# Improving a Minibinder Against a Lipocalin-like Domain

The target is a lipocalin-like domain-containing protein from Alphaproteobacteria.

Target sequence: MGTINSQNSDVGLAEELIGVWWLLTREDVTADGSQRVDPTLGPNPQGILTYTSNRFAAQFMKRDRSEKMAPEPSTRGVNNTGAIDGYDAYFGTYEVKPSTGEVMHKLEGALDASNVGIEVSRQMNVEGDRLVIRLDTTTPAGEPITRTLTWRRIG

Starting binder, a 66-residue minibinder: GRPLTPEERAQAEAAIRILLQALRNFPDSPRYRKERRAARKMLRRVERGEATEADIEEFWRAHPQI

A model of the two together, with the target as the first chain:
Amino acid sequence: MGTINSQNSDVGLAEELIGVWWLLTREDVTADGSQRVDPTLGPNPQGILTYTSNRFAAQFMKRDRSEKMAPEPSTRGVNNTGAIDGYDAYFGTYEVKPSTGEVMHKLEGALDASNVGIEVSRQMNVEGDRLVIRLDTTTPAGEPITRTLTWRRIG
Amino acid sequence: GRPLTPEERAQAEAAIRILLQALRNFPDSPRYRKERRAARKMLRRVERGEATEADIEEFWRAHPQI
Repeated sequence: MGTINSQNSDVGLAEELIGVWWLLTREDVTADGSQRVDPTLGPNPQGILTYTSNRFAAQFMKRDRSEKMAPEPSTRGVNNTGAIDGYDAYFGTYEVKPSTGEVMHKLEGALDASNVGIEVSRQMNVEGDRLVIRLDTTTPAGEPITRTLTWRRIG
Repeated sequence: GRPLTPEERAQAEAAIRILLQALRNFPDSPRYRKERRAARKMLRRVERGEATEADIEEFWRAHPQI
């Protein structure tokens, strides 16, 4: 099996990202392998992610939003955004680094005003109708975690 | 501020390394160069046991772009 016959040269990451993605899983793991649940979005959040040729939009929602809460200032992690009251939403432009699969996002708008203008980087891999996103970040308490999100293409 | 516990020191080191890794993907600008320099300086202080809890808190408060 030779890398010269690899299928990566057939379709680029930037082209494969274009579309609409539905969140399947969002899992946080510490360096020693322990699982964590992000307290800001809870377990098994809902999410939708859209890429056009030059723009992206992302939204995440906690499954159980039945209790009304006073707004809290967000506590975002390193290289990340912050949810408010069980919701996170942002949009902007992006650039793909095909050699590594890194995708750099520039937030032109965000639910949390303090997130407007930040830039975050995600490692991404597309295989057919499955997108896997990985990032290293910190929890609100400052604990380092690796977050892995899996998505299914719906458009 | 007080000295960091060993666990707090390890967390601070890991968090700053995550920041430095992410910063490598962003455009070269005076602002990001300043952030990289500040992050490297703080990482060295944490590694040497020279950073306090207050130093870490202020570092993150002053950090604007990632």

Structures and binding outcomes here are all computed from modelled interfaces; nothing has been measured in the laboratory.

## Helix 1 and the loop after it

The first variant carries Ala14Arg + Ile18Arg + Phe26Tyr. The template, meaning the best design so far, is for now the starting design. In it, binder Ala14 packs against target Pro144, Ile18 sits among Val78, Asp136, Thr137 and Pro144, and Phe26, in the loop after helix 1, rests on Glu119 and Val120. This trio is worth a look, because it is predicted to impair binding severely. The model finds no reliable placement, so there are no new contacts to read. A likely reason is that two long, charged arginines replace small or greasy side chains on the helix face; the share of Phe26Tyr cannot be separated. The template stays.

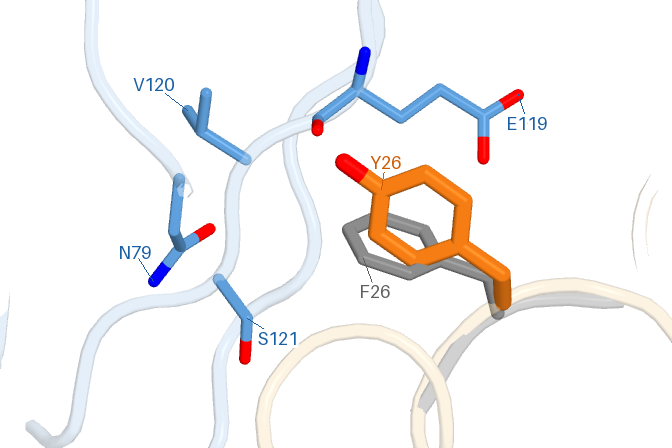
Phe26Tyr, with the old side chain in gray, the new one in orange and target residues Asn79, Glu119, Val120 and Ser121 in blue, laid onto the earlier design's pose. Each close-up shows one of several predicted models, with close polar atoms joined by dashes; a bond that most other predictions lack is treated as absent in the text.

Next comes Ala15Gly, one position along helix 1, where Ala15 only grazes target Val78 and Thr138. With Ala15Gly in place, predicted binding to the target is clearly stronger than for the template. The binder shifts in its pose: Gly15 now lies lightly against Thr138, Gly142 and Pro144, binder Gln11 reaches Glu143, and Ile18 gains Thr138. Asn25 gives up its hydrogen bond to Ser121 in the exchange. Losing a methyl group probably lets the helix settle differently. This variant becomes the template.

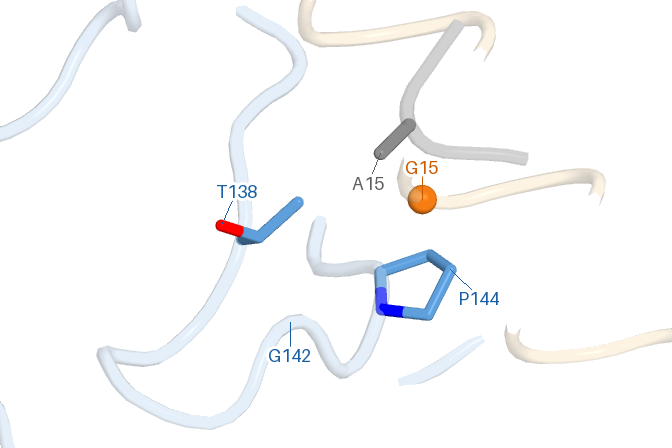
Ala15Gly beside target residues Thr138, Gly142 and Pro144.

Gly15Leu tests the same spot with a large side chain, where glycine has only light contacts with Thr138, Gly142 and Pro144. The way I see it, Gly15Leu is a heavy predicted loss for binding. No dependable pose emerges, and the simplest inference is that leucine is too bulky for this close approach. The glycine template is kept.

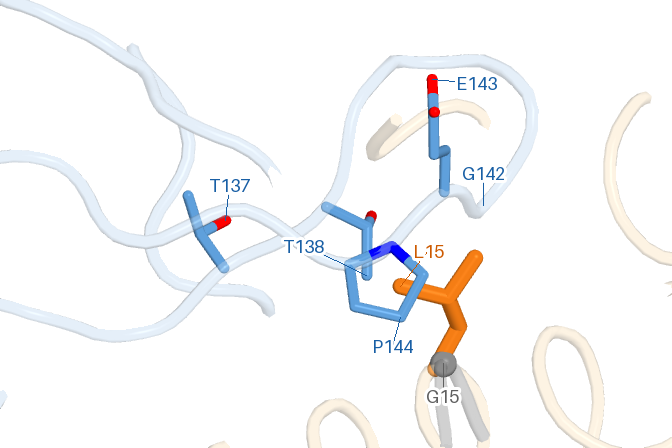
Gly15Leu near target residues Thr137, Thr138, Gly142, Glu143 and Pro144, laid onto the earlier design's pose.

Asn25Gln lengthens a polar side chain near the end of helix 1. In the template, Asn25 packs against target Met104 and Glu119. Following Asn25Gln, the modelled complex shows impaired binding, a plain step down. Gln25 forms a hydrogen bond to the backbone of Ser121, and binder His63 picks up Arg76, but Pro27 loses Gly117. The new hydrogen bond apparently doesn't repay the lost packing. The template is unchanged.

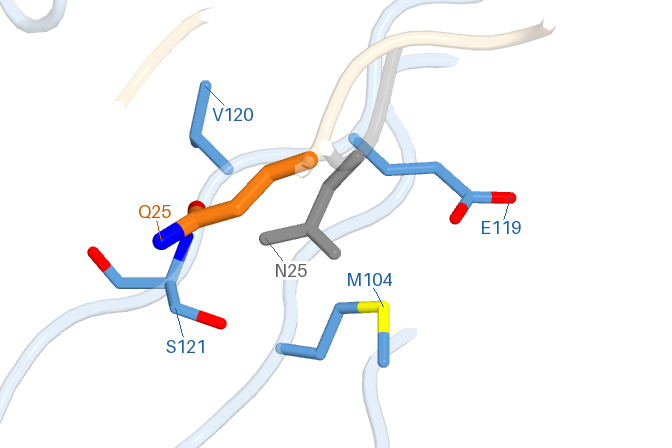
Asn25Gln with target residues Met104, Glu119, Val120 and Ser121.

## From the first loop to the C-terminal tail

Phe26Arg + Glu35Leu + Trp60Phe spans three segments. Phe26 now packs on target Gly77 and Ile118, Glu35 in helix 2 lightly meets Arg76, and Trp60 in helix 3 covers Ala141 and Gly142. It seems that this combination, when placed in the template, is strongly unfavorable to predicted binding. Arg26 keeps Ile118 only, Leu35 finds no lasting partner, and Phe60 holds Ala141 and Gly142 while adding Val78. Putting positive charge near Arg76 while removing a negative one could well hurt, but nothing here isolates a culprit. The variant is dropped.

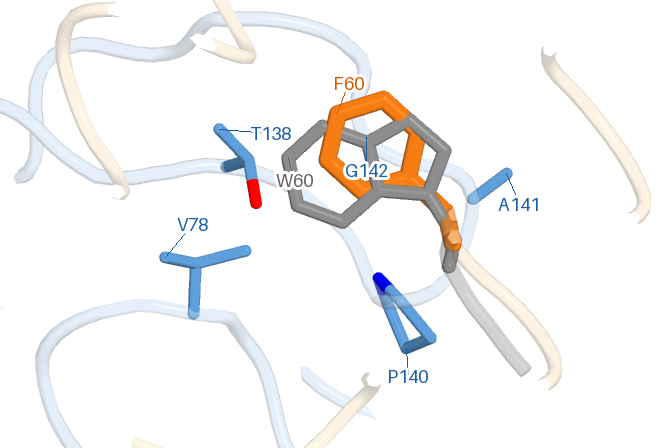
Trp60Phe with target residues Val78, Thr138, Pro140, Ala141 and Gly142.

Leu23Ala trims a helix 1 leucine whose only contact with the target is a light one, at Gly77. Carrying Leu23Ala, the binder is, in relation to the template, greatly impaired in predicted binding. The model offers no trustworthy pose. So small a contact doesn't explain so large a drop; leucine may matter more to the binder's own packing, though that is a guess. Leu23 remains.

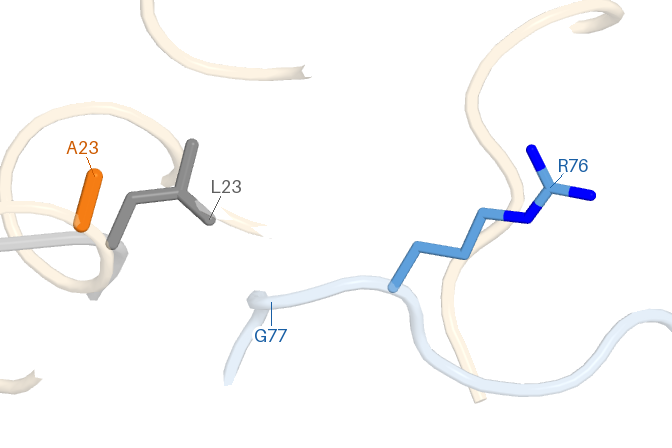
Leu23Ala near target residues Arg76 and Gly77, laid onto the earlier design's pose.

Phe26Tyr + Gln65Asn + Ile66His returns to the first loop and adds the C-terminal tail. Phe26 touches Gly77 and Ile118, Gln65 packs on Ser74, Thr75 and Asn80, and Ile66 lies on Pro73. This set is worth a look, because it improves predicted binding to the target by a clear margin. Tyr26 keeps Ile118 and gains both packing and a hydrogen bond with Arg76; Asn65 also hydrogen-bonds to Arg76, while His66 has no stable contact. Polar groups meeting a charged arginine probably help, although the three mutations are not separated. All three enter the template.

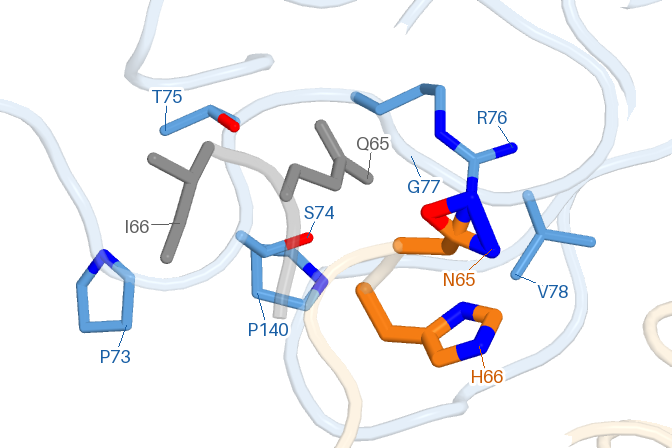
Gln65Asn and Ile66His with target residues Pro73, Ser74, Thr75, Arg76, Gly77, Val78 and Pro140.

## Helix 1 and its neighbors

Gly15Ile + Arg31Asp pairs helix 1 with helix 2. Gly15 has its light contacts with Thr138, Gly142 and Pro144; Arg31 packs on target Ser114 but sits close to Arg76, like charge near like. With both in place, predicted binding is far weaker than for the template, and no clear pose appears. Bulk at position 15 may be enough to explain this, since Leu15 alone fares as badly. Whether Asp31 helps or harms stays unknown. Neither mutation is kept.

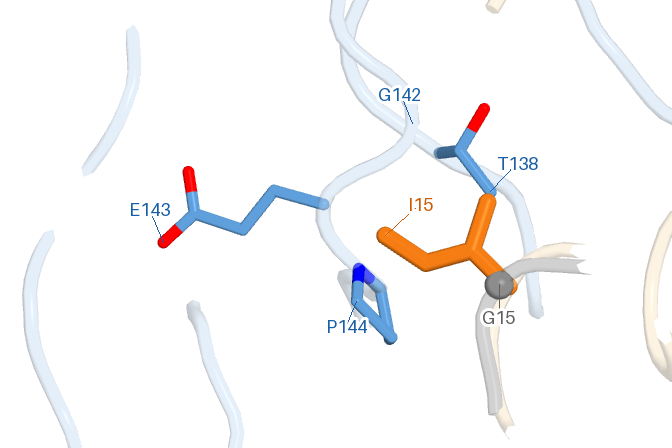
Gly15Ile near target residues Thr138, Gly142, Glu143 and Pro144, laid onto the earlier design's pose.

Gln11Met + Ala14Ser changes two neighbors on helix 1. Gln11 packs on Glu143 and Pro144, and Ala14 brushes Pro144. The way I see it, this pair is a large predicted loss for binding. The model cannot place the binder with confidence. Methionine gives up polarity beside charged Glu143, which may contribute, but the two effects are tangled. The template stands.

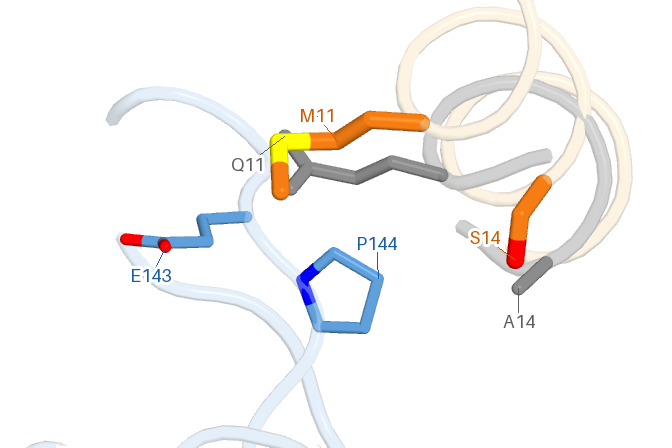
Gln11Met and Ala14Ser with target residues Glu143 and Pro144.

Trp60Ala + Pro64Ser strips back helix 3 and the tail. Trp60 packs on Ala141 and Gly142, while Pro64 lightly meets Ser74, Thr75 and Arg76. Following these mutations, the modelled complex shows severely impaired binding, with no convincing pose. Losing the broad aromatic surface of tryptophan is a plausible cause, though Pro64Ser is not tested apart. Both original residues stay.

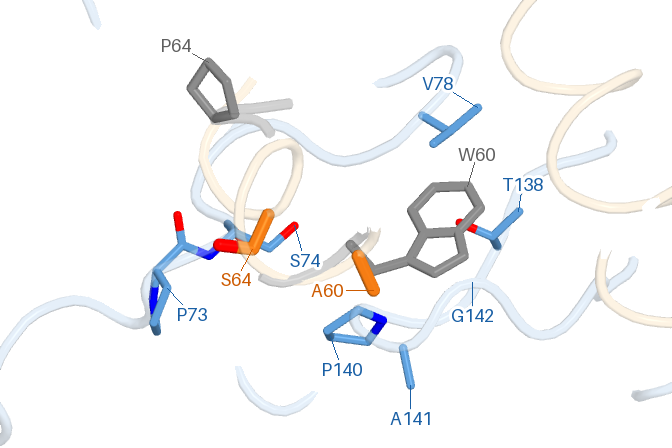
Trp60Ala and Pro64Ser near target residues Pro73, Ser74, Val78, Thr138, Pro140, Ala141 and Gly142, laid onto the earlier design's pose.

Ala14Leu + Ala22Leu + Glu35Asp enlarges two helix 1 alanines and shortens an acid in helix 2. Ala14 grazes Pro144, Ala22 packs on Asn79, and Glu35 lightly touches Arg76. It seems that this trio, when placed in the template, is very unfavorable to predicted binding. The pose is lost, perhaps because the leucines crowd the helix face, but the mutations can't be judged singly. The template carries on.

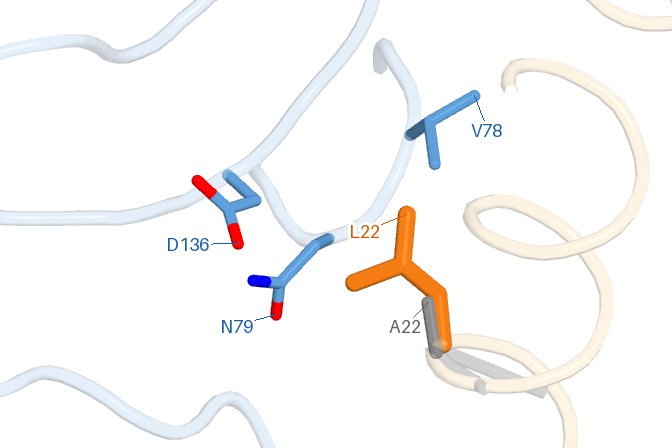
Ala22Leu near target residues Val78, Asn79 and Asp136, laid onto the earlier design's pose.

His63Phe alters a loop residue near the tail that makes no lasting contact with the target. Carrying His63Phe, the binder is, in relation to the template, far poorer in predicted binding. No reliable pose results, and the contacts give no explanation. His63 is retained.

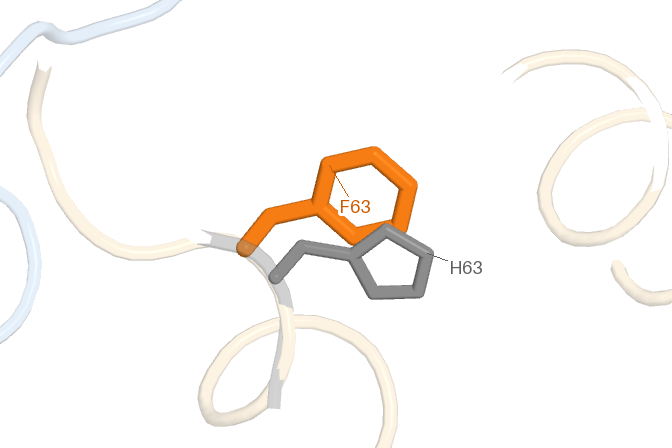
His63Phe laid onto the earlier design's pose, with no target residue close enough to be drawn.

Ala14Ile tries a branched side chain by itself where Ala14 just reaches Pro144. It is worth a look, because it sharply impairs predicted binding, again without a clear pose. Too much bulk is a fair inference for isoleucine, though it would not account for the earlier failure with small Ser14, which came with Gln11Met. Ala14 stays.

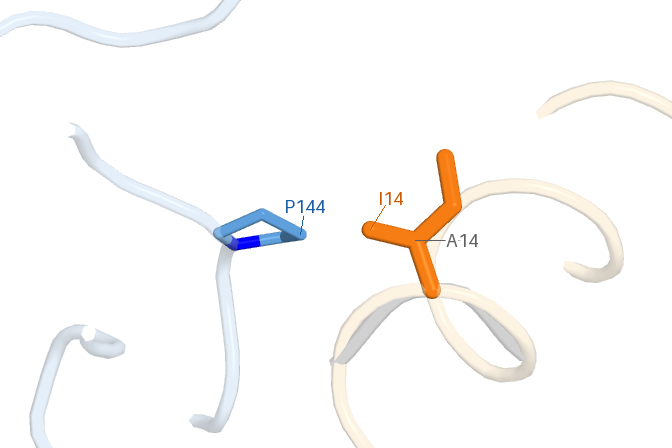
Ala14Ile near target residue Pro144, laid onto the earlier design's pose.

Ile18Phe + Leu19Met + Tyr26Gln changes three contact residues. Ile18 packs on Asp136, Thr137, Thr138 and Pro144, Leu19 on Val78, and Tyr26 on Ile118 and Arg76, with its hydrogen bond to the latter. With these in place, predicted binding to the target is much weaker than for the template. No confident placement survives. Glutamine lacks tyrosine's aromatic ring, which may matter, but no single mutation can be blamed. All three are set aside.

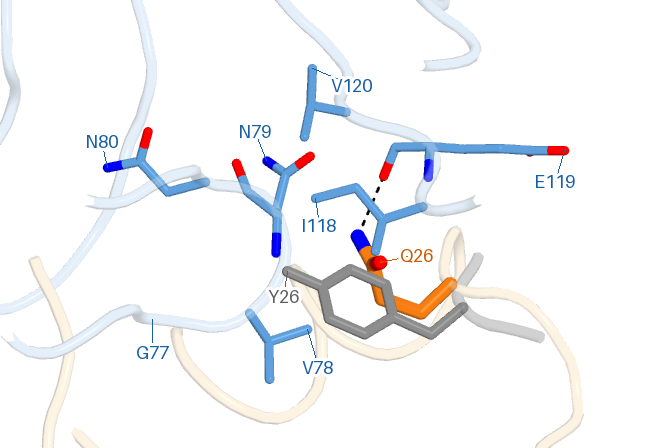
Tyr26Gln with target residues Gly77, Val78, Asn79, Asn80, Ile118, Glu119 and Val120.

## The start of helix 1 and the surroundings of Arg76

Gln11Arg + His63Phe brings Phe63 back with a partner. Gln11 packs on Glu143 and Pro144, and His63 still has no firm contact. The way I see it, this pair is a clear predicted gain for binding. Arg11 keeps Pro144 but not the packing on Glu143, and Phe63 lightly touches Arg76 and Val78. Since Phe63 fails alone, its value seems to depend on Arg11; these modest contacts don't show why, and Arg11 is never tested alone. Both join the template.

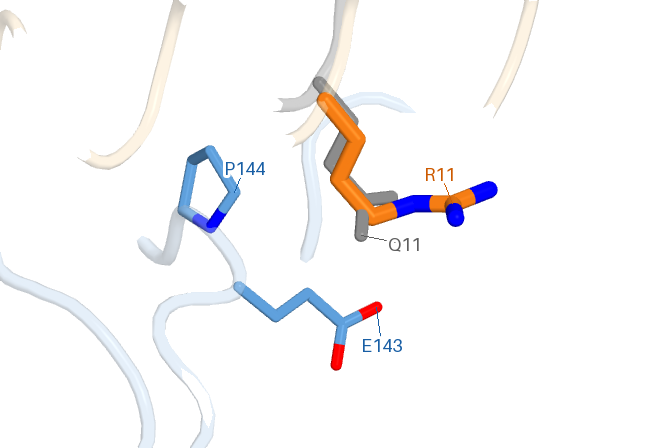
Gln11Arg with target residues Glu143 and Pro144.

Glu35Arg + Pro64Met reverses a charge in helix 2 and changes the tail. Glu35 forms a salt bridge with target Arg76, which Pro64 also lightly touches. Following this pair, the modelled complex shows drastically impaired binding and no settled pose. Arginine facing arginine should repel, a likely contributor, though Pro64Met is not isolated. The template is kept, and it is the overall best: the starting design with Gln11Arg, Ala15Gly, Phe26Tyr, His63Phe, Gln65Asn and Ile66His, predicted to bind far better than the start.

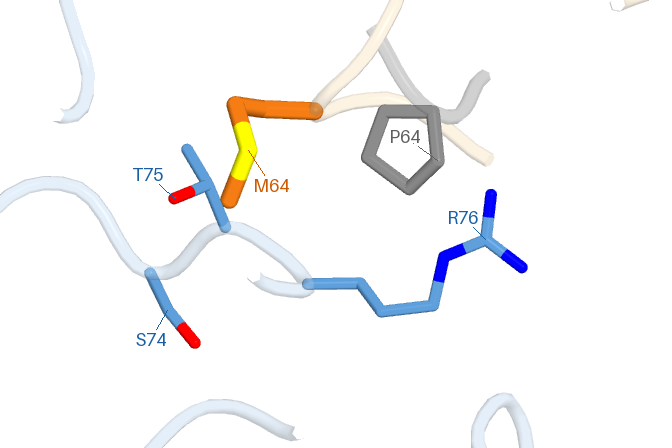
Pro64Met near target residues Ser74, Thr75 and Arg76, laid onto the earlier design's pose.

Final binder: GRPLTPEERARAEAGIRILLQALRNYPDSPRYRKERRAARKMLRRVERGEATEADIEEFWRAFPNH

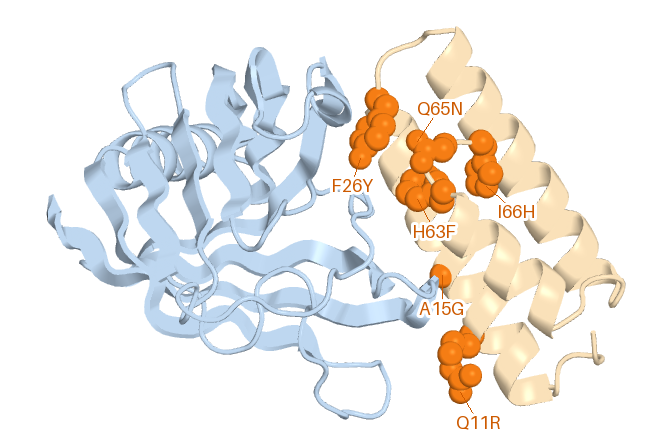
The whole final complex, with the target in pale blue, the binder in pale orange and the side chains that differ from the start as orange spheres.

## What this target wants from a binder

The predictions favor a slim, greasy helix 1. Position 15 wants glycine: alanine is weaker, and leucine alone is far worse. Position 14 is best left as alanine, since every replacement tried fares badly, though only isoleucine is tested alone. Ile18 and Leu19 supply hydrophobic packing against Thr137, Thr138, Pro144 and Val78, and arginine at 18 appears only in a failed combination. Asn25 suits Met104 and Glu119 better than glutamine does.

Around target Arg76, the predictions favor polar or negative partners: Tyr26, which also covers Ile118, Asn65, and Glu35 with its salt bridge. Added positive charge here looks risky, although it was tried only in combinations. Arg31 already sits uncomfortably close, and its replacement remains an open question. Trp60 offers a broad aromatic surface to Val78, Ala141 and Gly142, and both variants that shrink it lose, always alongside other mutations.

Two cautions remain. Leu23 barely meets the target yet seems indispensable, so a small contact doesn't make a residue free to change. And Phe63 is predicted to help only together with Arg11, so a mutation that fails in one template may deserve another trial in a different one.